The target is tRNA 2-thiouridine(34) synthase TusC from Rheinheimera.

Target sequence: MKKIAVILSHSPFDGAISREAHDMIMALAAVEHQVTVIYQDAAVLQLLPIRRSAALGCKDYTPAQKLFELYEVAAVVADACALQLYQILPEQCLITVTVMSDQAIQALLAQQQHILRF

Starting nanobody, numbered sequentially along the chain: QVQLVESGGGSVQAGGSLRLSCVASGDTSGILLVGWFRQAPGKEREGVAALLELIKIKYYADSVKGRFTVSLDNAKNTVYLQMNSLKPEDTALYYCAAPRDFHHNVLDDENYDYWGQGTQVTVSA

Co-folded model of the target and the binder:
């Protein structure tokens, strides 16, 4: 068992990178590592509903993110500055997140044994 | 604080095999990914293979898939690169490297912090 932080930095429209990150989070949680997920930069947009258009829908992240709770991901954190930049209120998010300042995130990262950046 | 040392290079005929070793020493507790890179004379350094220890995920450049295999021996703290069906194009100085943090572009040398000195592989026609 390892304490692992996974940092998400890309928008939902960079689907290959974001999908790889979600797959990694699930794989690490499945082997019972203590995984903390941190949404930074454009990745906070993954926390919002993405409605499908009449033509063809964009990737819906709702099912993958709800699996974090089911698979007992240890924590889900969103960067306060990123939420402010994209004008996202915590109550608009599809899942429950802990909002942290840059300083709080740095302190959290100092407790992790490994950091994975996507 | 981390030292990486490669060994196992040499000269072989095309179609031959070599096994490279990468031994890590020092404060290795933070190493989660080991990458193999190579640089031929006059060319850019390129990623060859990588191993993510946490869940044993292996990565390969397209040019070596099916011929090269990366593996780990935890008892010896050693990562191996088994190179089979070698071609003259595989001639290069081979390095092992490790990053401080994992980055999703695992074959991108810009994300690696600790580097070995390299071991020469020469494949003759």
């Amino acid at each position: 068992m390892k304490k692992i932080a996974v940092i998400l930095s890309h928008s939902p429209f960079d689907g290959a990178i974001s999908r790889e990150a979600h797959d990694m989070i699930m794989a690490l949680a499945a082997v019972e590592h203590q995984v903390t997920v941190i949404y930074q930069d454009a990745a906070v947009l993954q926390l919002l509903p993405i409605r499908r258009s009449a033509a063809l829908g964009c990737k819906d992240y709702t099912p993958a993110q709800k699996l974090f709770e089911l698979y007992e991901v240890a924590a889900v954190v969103a960067d306060a500055c990123a939420l402010q930049l994209y004008q996202i209120l915590p109550e608009q998010c599809l899942i429950t997140v802990t909002v942290m300042s840059d300083q709080a995130i740095q302190a959290l990262l100092a407790q992790q044994q490994h950091i994975l950046r996507f | 604080q981390v030292q990486l040392v490669e060994s196992g290079g040499g000269s072989v005929q095309a179609g031959g095999s070599l096994r490279l070793s990468c031994v890590a020493s020092g404060d290795t507790s933070g190493i989660l990914l080991v990458g193999w890179f190579r640089q031929a004379p006059g060319k850019e350094r390129e990623g060859v293979a990588a191993l993510l220890e946490l869940i044993k995920i292996k990565y390969y450049a397209d040019s070596v898939k099916g011929r090269f295999t990366v593996s780990l021996d935890n008892a010896k703290n050693t990562v191996y690169l088994q190179m089979n069906s070698l071609k003259p194009e595989d001639t290069a100085l081979y390095y092992c490297a490790a990053p401080r943090d994992f980055h999703h572009n695992v074959l991108d040398d810009e994300n690696y912090d600790y580097w070995g000195q390299g071991t020469q592989v020469t494949v003759s026609a």

All structures and binding effects below were predicted computationally, and none was measured.

## Mutant 1: I55L and F102Y

The binder's I55, in CDR2, rested against target L28. Its F102, in CDR3, lay against target L116 and F118 and made backbone hydrogen bonds with I115 and R117. The predicted effect of the pair was positive, and this mutant became the current lead.

L55 now spanned the target's helical A27, L28 and V31, while Y102 kept the old contacts and added M24. Fuller coverage of this hydrophobic surface probably helped, though neither mutation was tested alone.

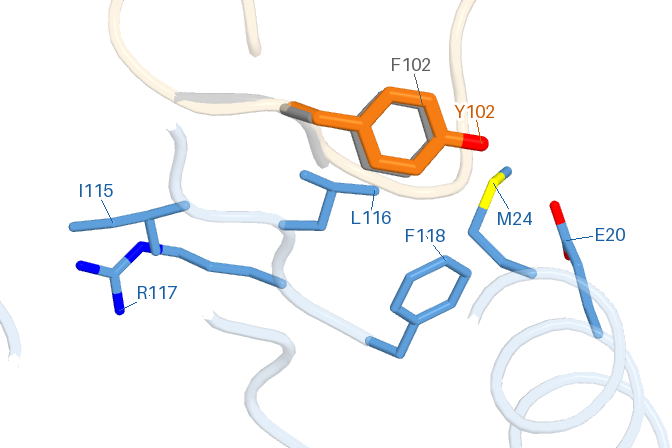
F102Y beside target M24 and I115 to F118, with the old side chain gray, the new one orange and the target's residues blue. Each close-up shows one of several predicted models, with close polar atoms joined by dashes; the text counts only contacts that most of the models share.

## Mutant 2: L32W and D101S

Binder L32, in CDR1, touched target H114. D101, in CDR3, contacted target I115 and formed a salt bridge with R117. The calculation strongly disfavored this mutant.

W32 moved to target L116, and S101 touched R117 without the charge pairing. Despite new contacts elsewhere, including a backbone hydrogen bond from binder S29 to target I115, Y102 lost its hold on I115 and L116. The bulky tryptophan may have displaced CDR3, and losing the salt bridge may have compounded that.

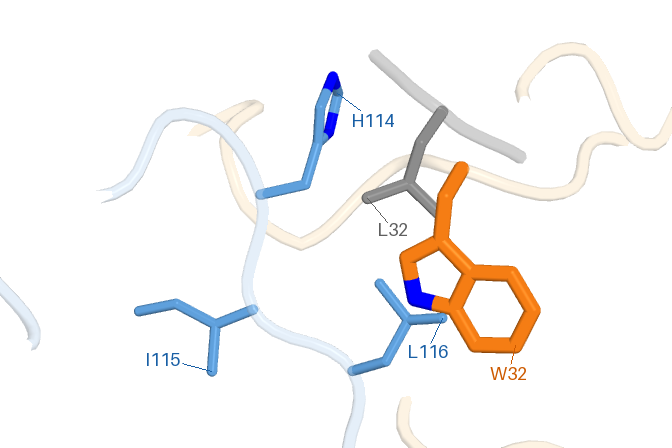
L32W with target H114, I115 and L116.

## Mutant 3: H103T and D113A

In CDR3, H103 leaned on target R117, while D113 had no lasting contact with the target. Changing both was predicted to be very harmful.

No reliable bound structure emerged. Threonine may have been too short to cover the arginine, or D113 may have supported the loop's shape.

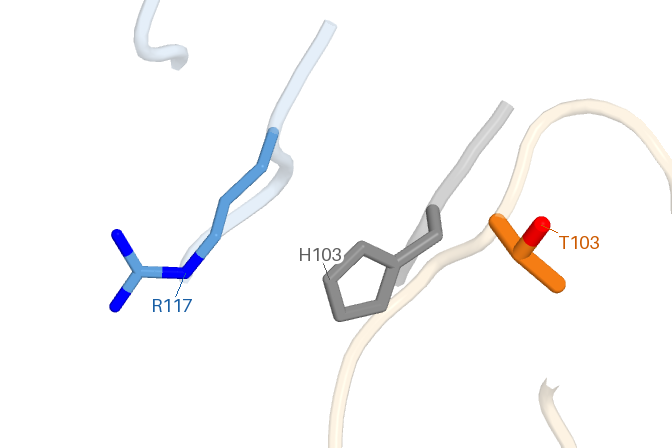
H103T next to target R117.

## Mutant 4: L52M and Y102L

Binder L52, in CDR2, touched target M24, as did Y102, which also lay against L116 and F118. The predicted effect was strongly negative.

The binder could not be placed with confidence. Both replacements were hydrophobic, suggesting that shape mattered too: leucine lacks tyrosine's flat ring, and methionine is more flexible than leucine.

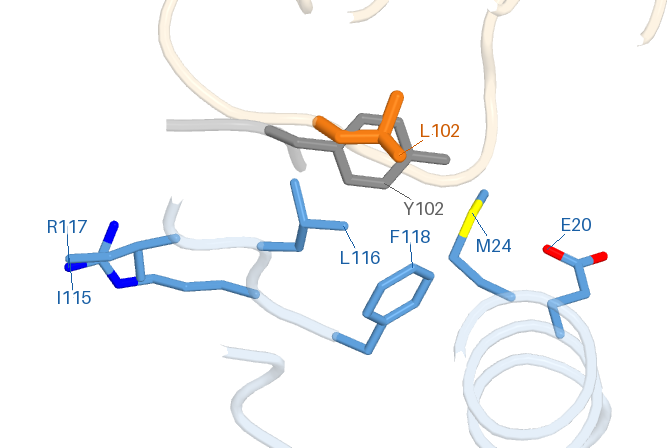
Y102L among target M24, L116 and F118.

## Mutant 5: I31V and Y102Q

I31, in CDR1, only grazed target H114, whereas Y102 sat between the target's helix and strand. This pair was heavily disfavored by the calculation.

The complex had no dependable geometry. Putting polar glutamine among target M24, L116 and F118 seemed a likelier cause than trimming a marginal contact.

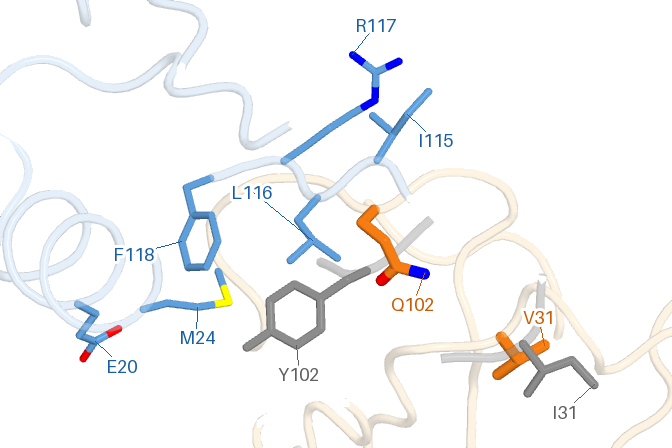
Y102Q, from the mutant also carrying I31V, near target M24, L116 and F118.

## Mutant 6: L54A and Y102R

L54, in CDR2, contacted target I4, L28 and H114, and Y102 covered target M24, L116 and F118. The mutations were predicted to do considerable harm.

No convincing binding mode remained. Alanine removed most of a hydrophobic side chain, and arginine brought a charge to a nonpolar site, so either could have been responsible.

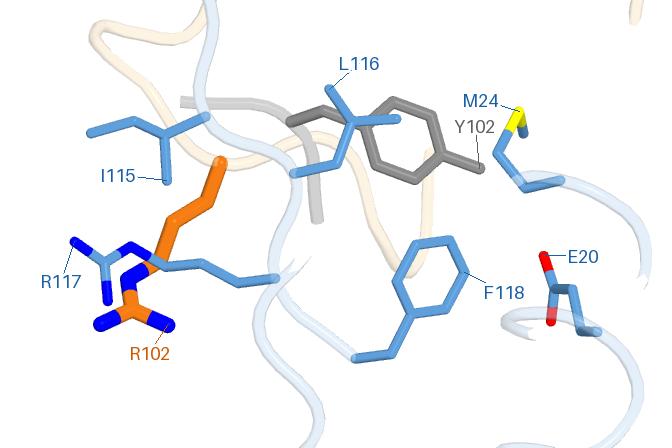
Y102R overlaid on the earlier design's pose, with target M24, L116 and F118.

## Mutant 7: L32E and Y102I

Binder L32 lay against target H114, and Y102 combined ring contacts with backbone bonds to target I115 and R117. The predicted effect was negative, though less severe than in the preceding mutant.

E32 kept H114 and gained a salt bridge with target K2. I102 retained the backbone bonds and L116 but lost M24 and F118. Binder L55 picked up M24, while L54 let go of H114. The new charge pair apparently could not offset the lost packing.

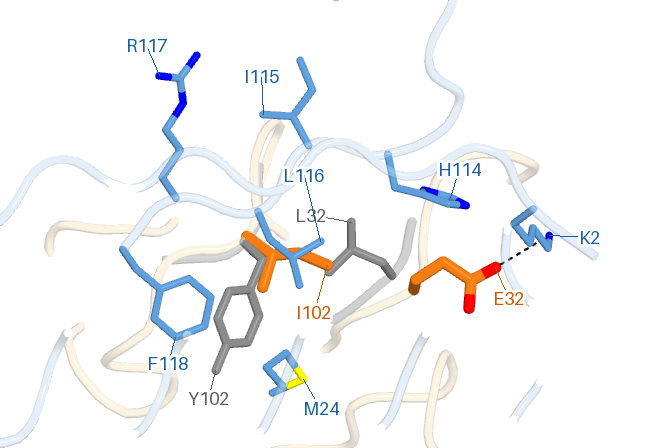
Y102I and L32E with target K2, M24 and H114 to F118.

## Mutant 8: L54Y and H104Y

L54 nestled among target I4, L28 and H114. H104, in CDR3, touched target I17 and F118 and bonded to R117 through the backbone. The calculation came out firmly against the two tyrosines.

The binder's position became uncertain. Either site may have lacked room for the larger ring.

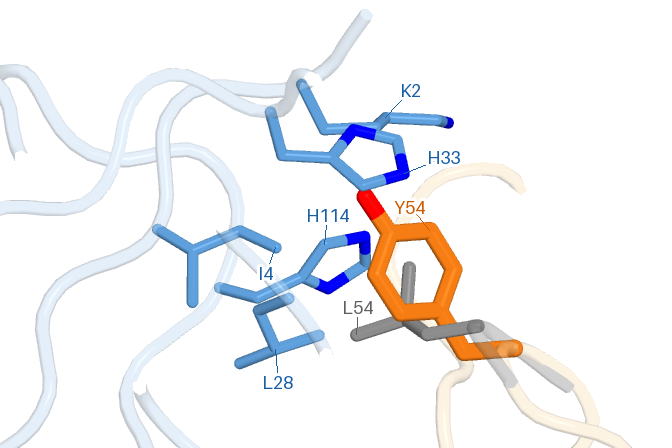
L54Y amid target I4, L28 and H114.

## Mutant 9: L54Y and D101E

Here the change to L54, the neighbor of target I4 and L28, was paired with lengthening D101, the salt bridge partner of target R117. This combination was predicted to be very harmful.

Again there was no trustworthy complex. Since glutamate preserved the charge, suspicion fell on the recurring tyrosine, although the extra length at 101 could also have mattered.

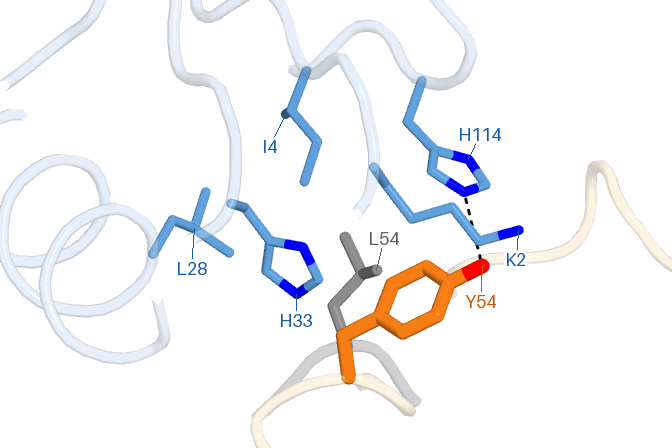
L54Y, from the mutant with D101E, near target I4, L28 and H33.

## Mutant 10: D101I and H104E

Binder D101 paired with target R117, and H104 rested on target I17 and F118. The predicted effect was large and negative.

I101 touched only I115. E104 kept F118 but lost I17 and the backbone bond to R117, and it sat close to the target's acidic E20. Binder L55 gained M24, but losing an attractive charge pair while adding a repulsive one probably outweighed that.

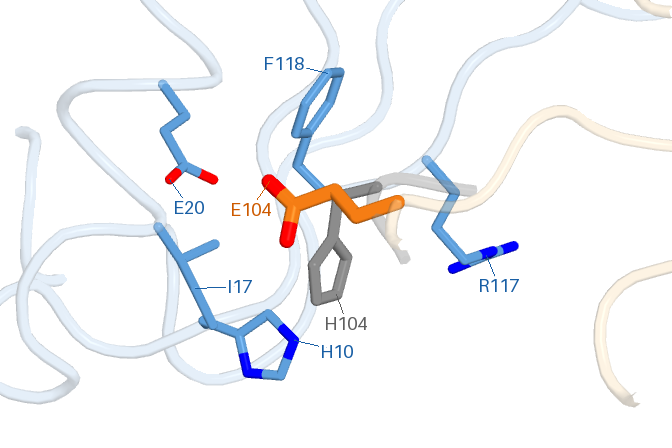
H104E with target I17, E20, R117 and F118.

## Mutant 11: Y59V and H104Y

Y59, in CDR2, merely brushed target M24, while H104 sat against target I17 and F118. The calculation strongly disfavored the mutant.

It yielded no well-defined complex. With both H104Y mutants faring badly, tyrosine looked a poor fit there, though it was never tried alone.

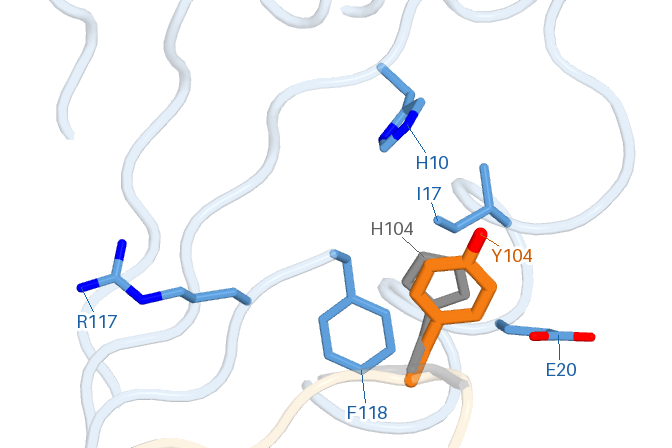
H104Y beside target I17, E20 and F118.

## Mutant 12: L52S and Y102H

Binder L52 and Y102 both pressed on target M24. Replacing them was predicted to be severely harmful.

The bound arrangement could not be settled. Both new side chains were smaller and more polar, which likely left M24 poorly covered, even though histidine supplied a ring.

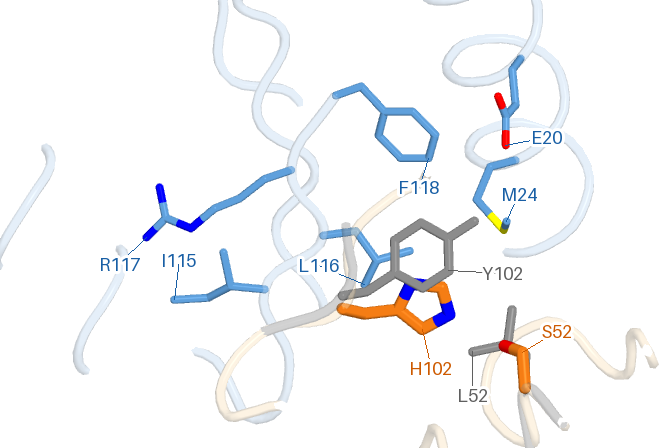
Y102H, from the mutant with L52S, overlaid on the earlier design's pose near target M24, L116 and F118.

## Mutant 13: G30S and L52V

G30, in CDR1, made glancing contact with target H114, and L52 touched target M24. The predicted effect was sharply negative.

S30 still only skimmed H114, while V52 had no consistent target contact. Valine was probably too short to reach M24, though losing glycine's backbone freedom may also have hurt.

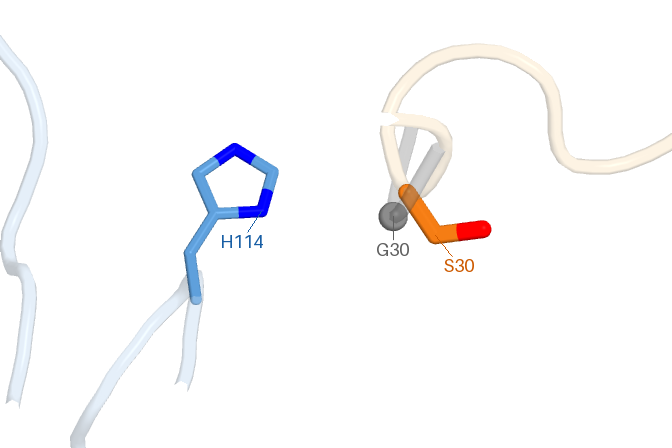
G30S near target H114.

## Mutant 14: L32I and L52F

Binder L32 met target H114, and L52 met target M24. The calculation favored this pair, which replaced mutant 1 as the current lead.

I32 and F52 kept the same partners, so the contacts alone did not explain the gain. An aromatic ring may have covered the methionine sulfur better, but isoleucine could have contributed too.

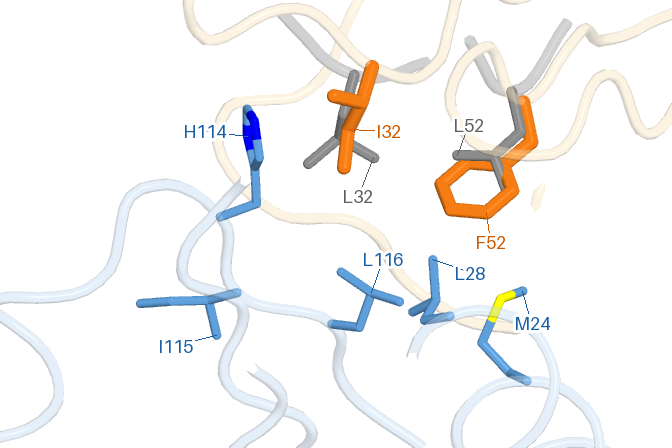
L32I and L52F with target M24, L28 and H114.

## Mutant 15: I32V and L55G

In the new lead, I32 touched target H114, and L55 spanned target A27, L28 and V31. Shrinking both was predicted to be very harmful, and the lead stayed unchanged.

No credible complex was obtained. Glycine removed the entire side chain covering that helical patch, probably a greater loss than one methyl group at 32.

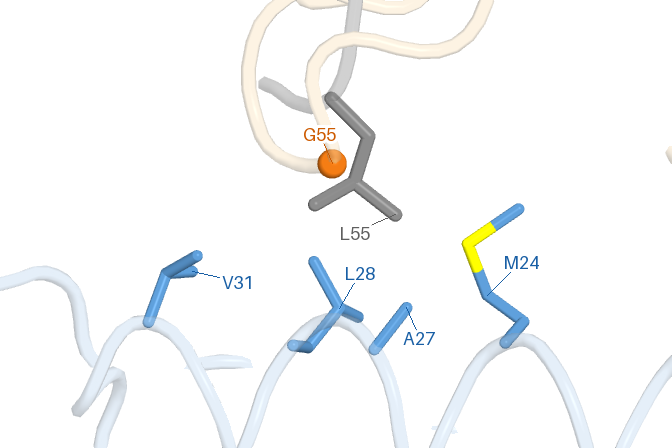
L55G opposite target A27, L28 and V31.

## What the predictions favor

The best design was mutant 14, carrying L32I, L52F, L55L's leucine from the I55L mutation, and F102Y. It was strongly favored over the starting nanobody, with a confidently modelled interface.

Final sequence: QVQLVESGGGSVQAGGSLRLSCVASGDTSGIILVGWFRQAPGKEREGVAALFELLKIKYYADSVKGRFTVSLDNAKNTVYLQMNSLKPEDTALYYCAAPRDYHHNVLDDENYDYWGQGTQVTVSA

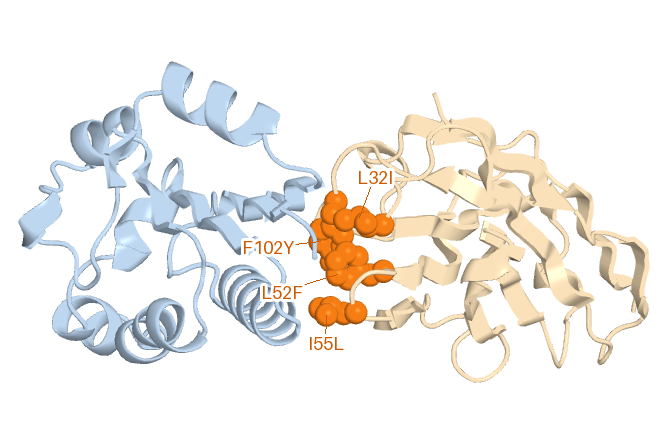
The final complex, with the target pale blue, the binder pale orange and the side chains changed from the start as orange spheres.

On the target's strand, the predictions favor a CDR3 that makes backbone hydrogen bonds with I115 and R117. Binder position 102 did best as tyrosine, covering target M24, L116 and F118. Around it, the preferred residues were aspartate at 101 to pair with target R117, histidine at 103 against the same arginine, and histidine at 104 against I17 and F118.

On the helical side, they favor hydrophobic CDR2 residues of the right size: phenylalanine at 52 for target M24, leucine at 54 for I4 and L28, and leucine at 55 for A27, L28 and V31. In CDR1, a medium aliphatic side chain at 32 suited target H114.

The changes to avoid are shrinking those hydrophobic residues, adding large rings at 32, 54 or 104, giving up the six-membered ring at 102, losing the salt bridge to target R117, and placing an acid near target E20. Because every mutant carried two mutations, these preferences remain inferences from pairs.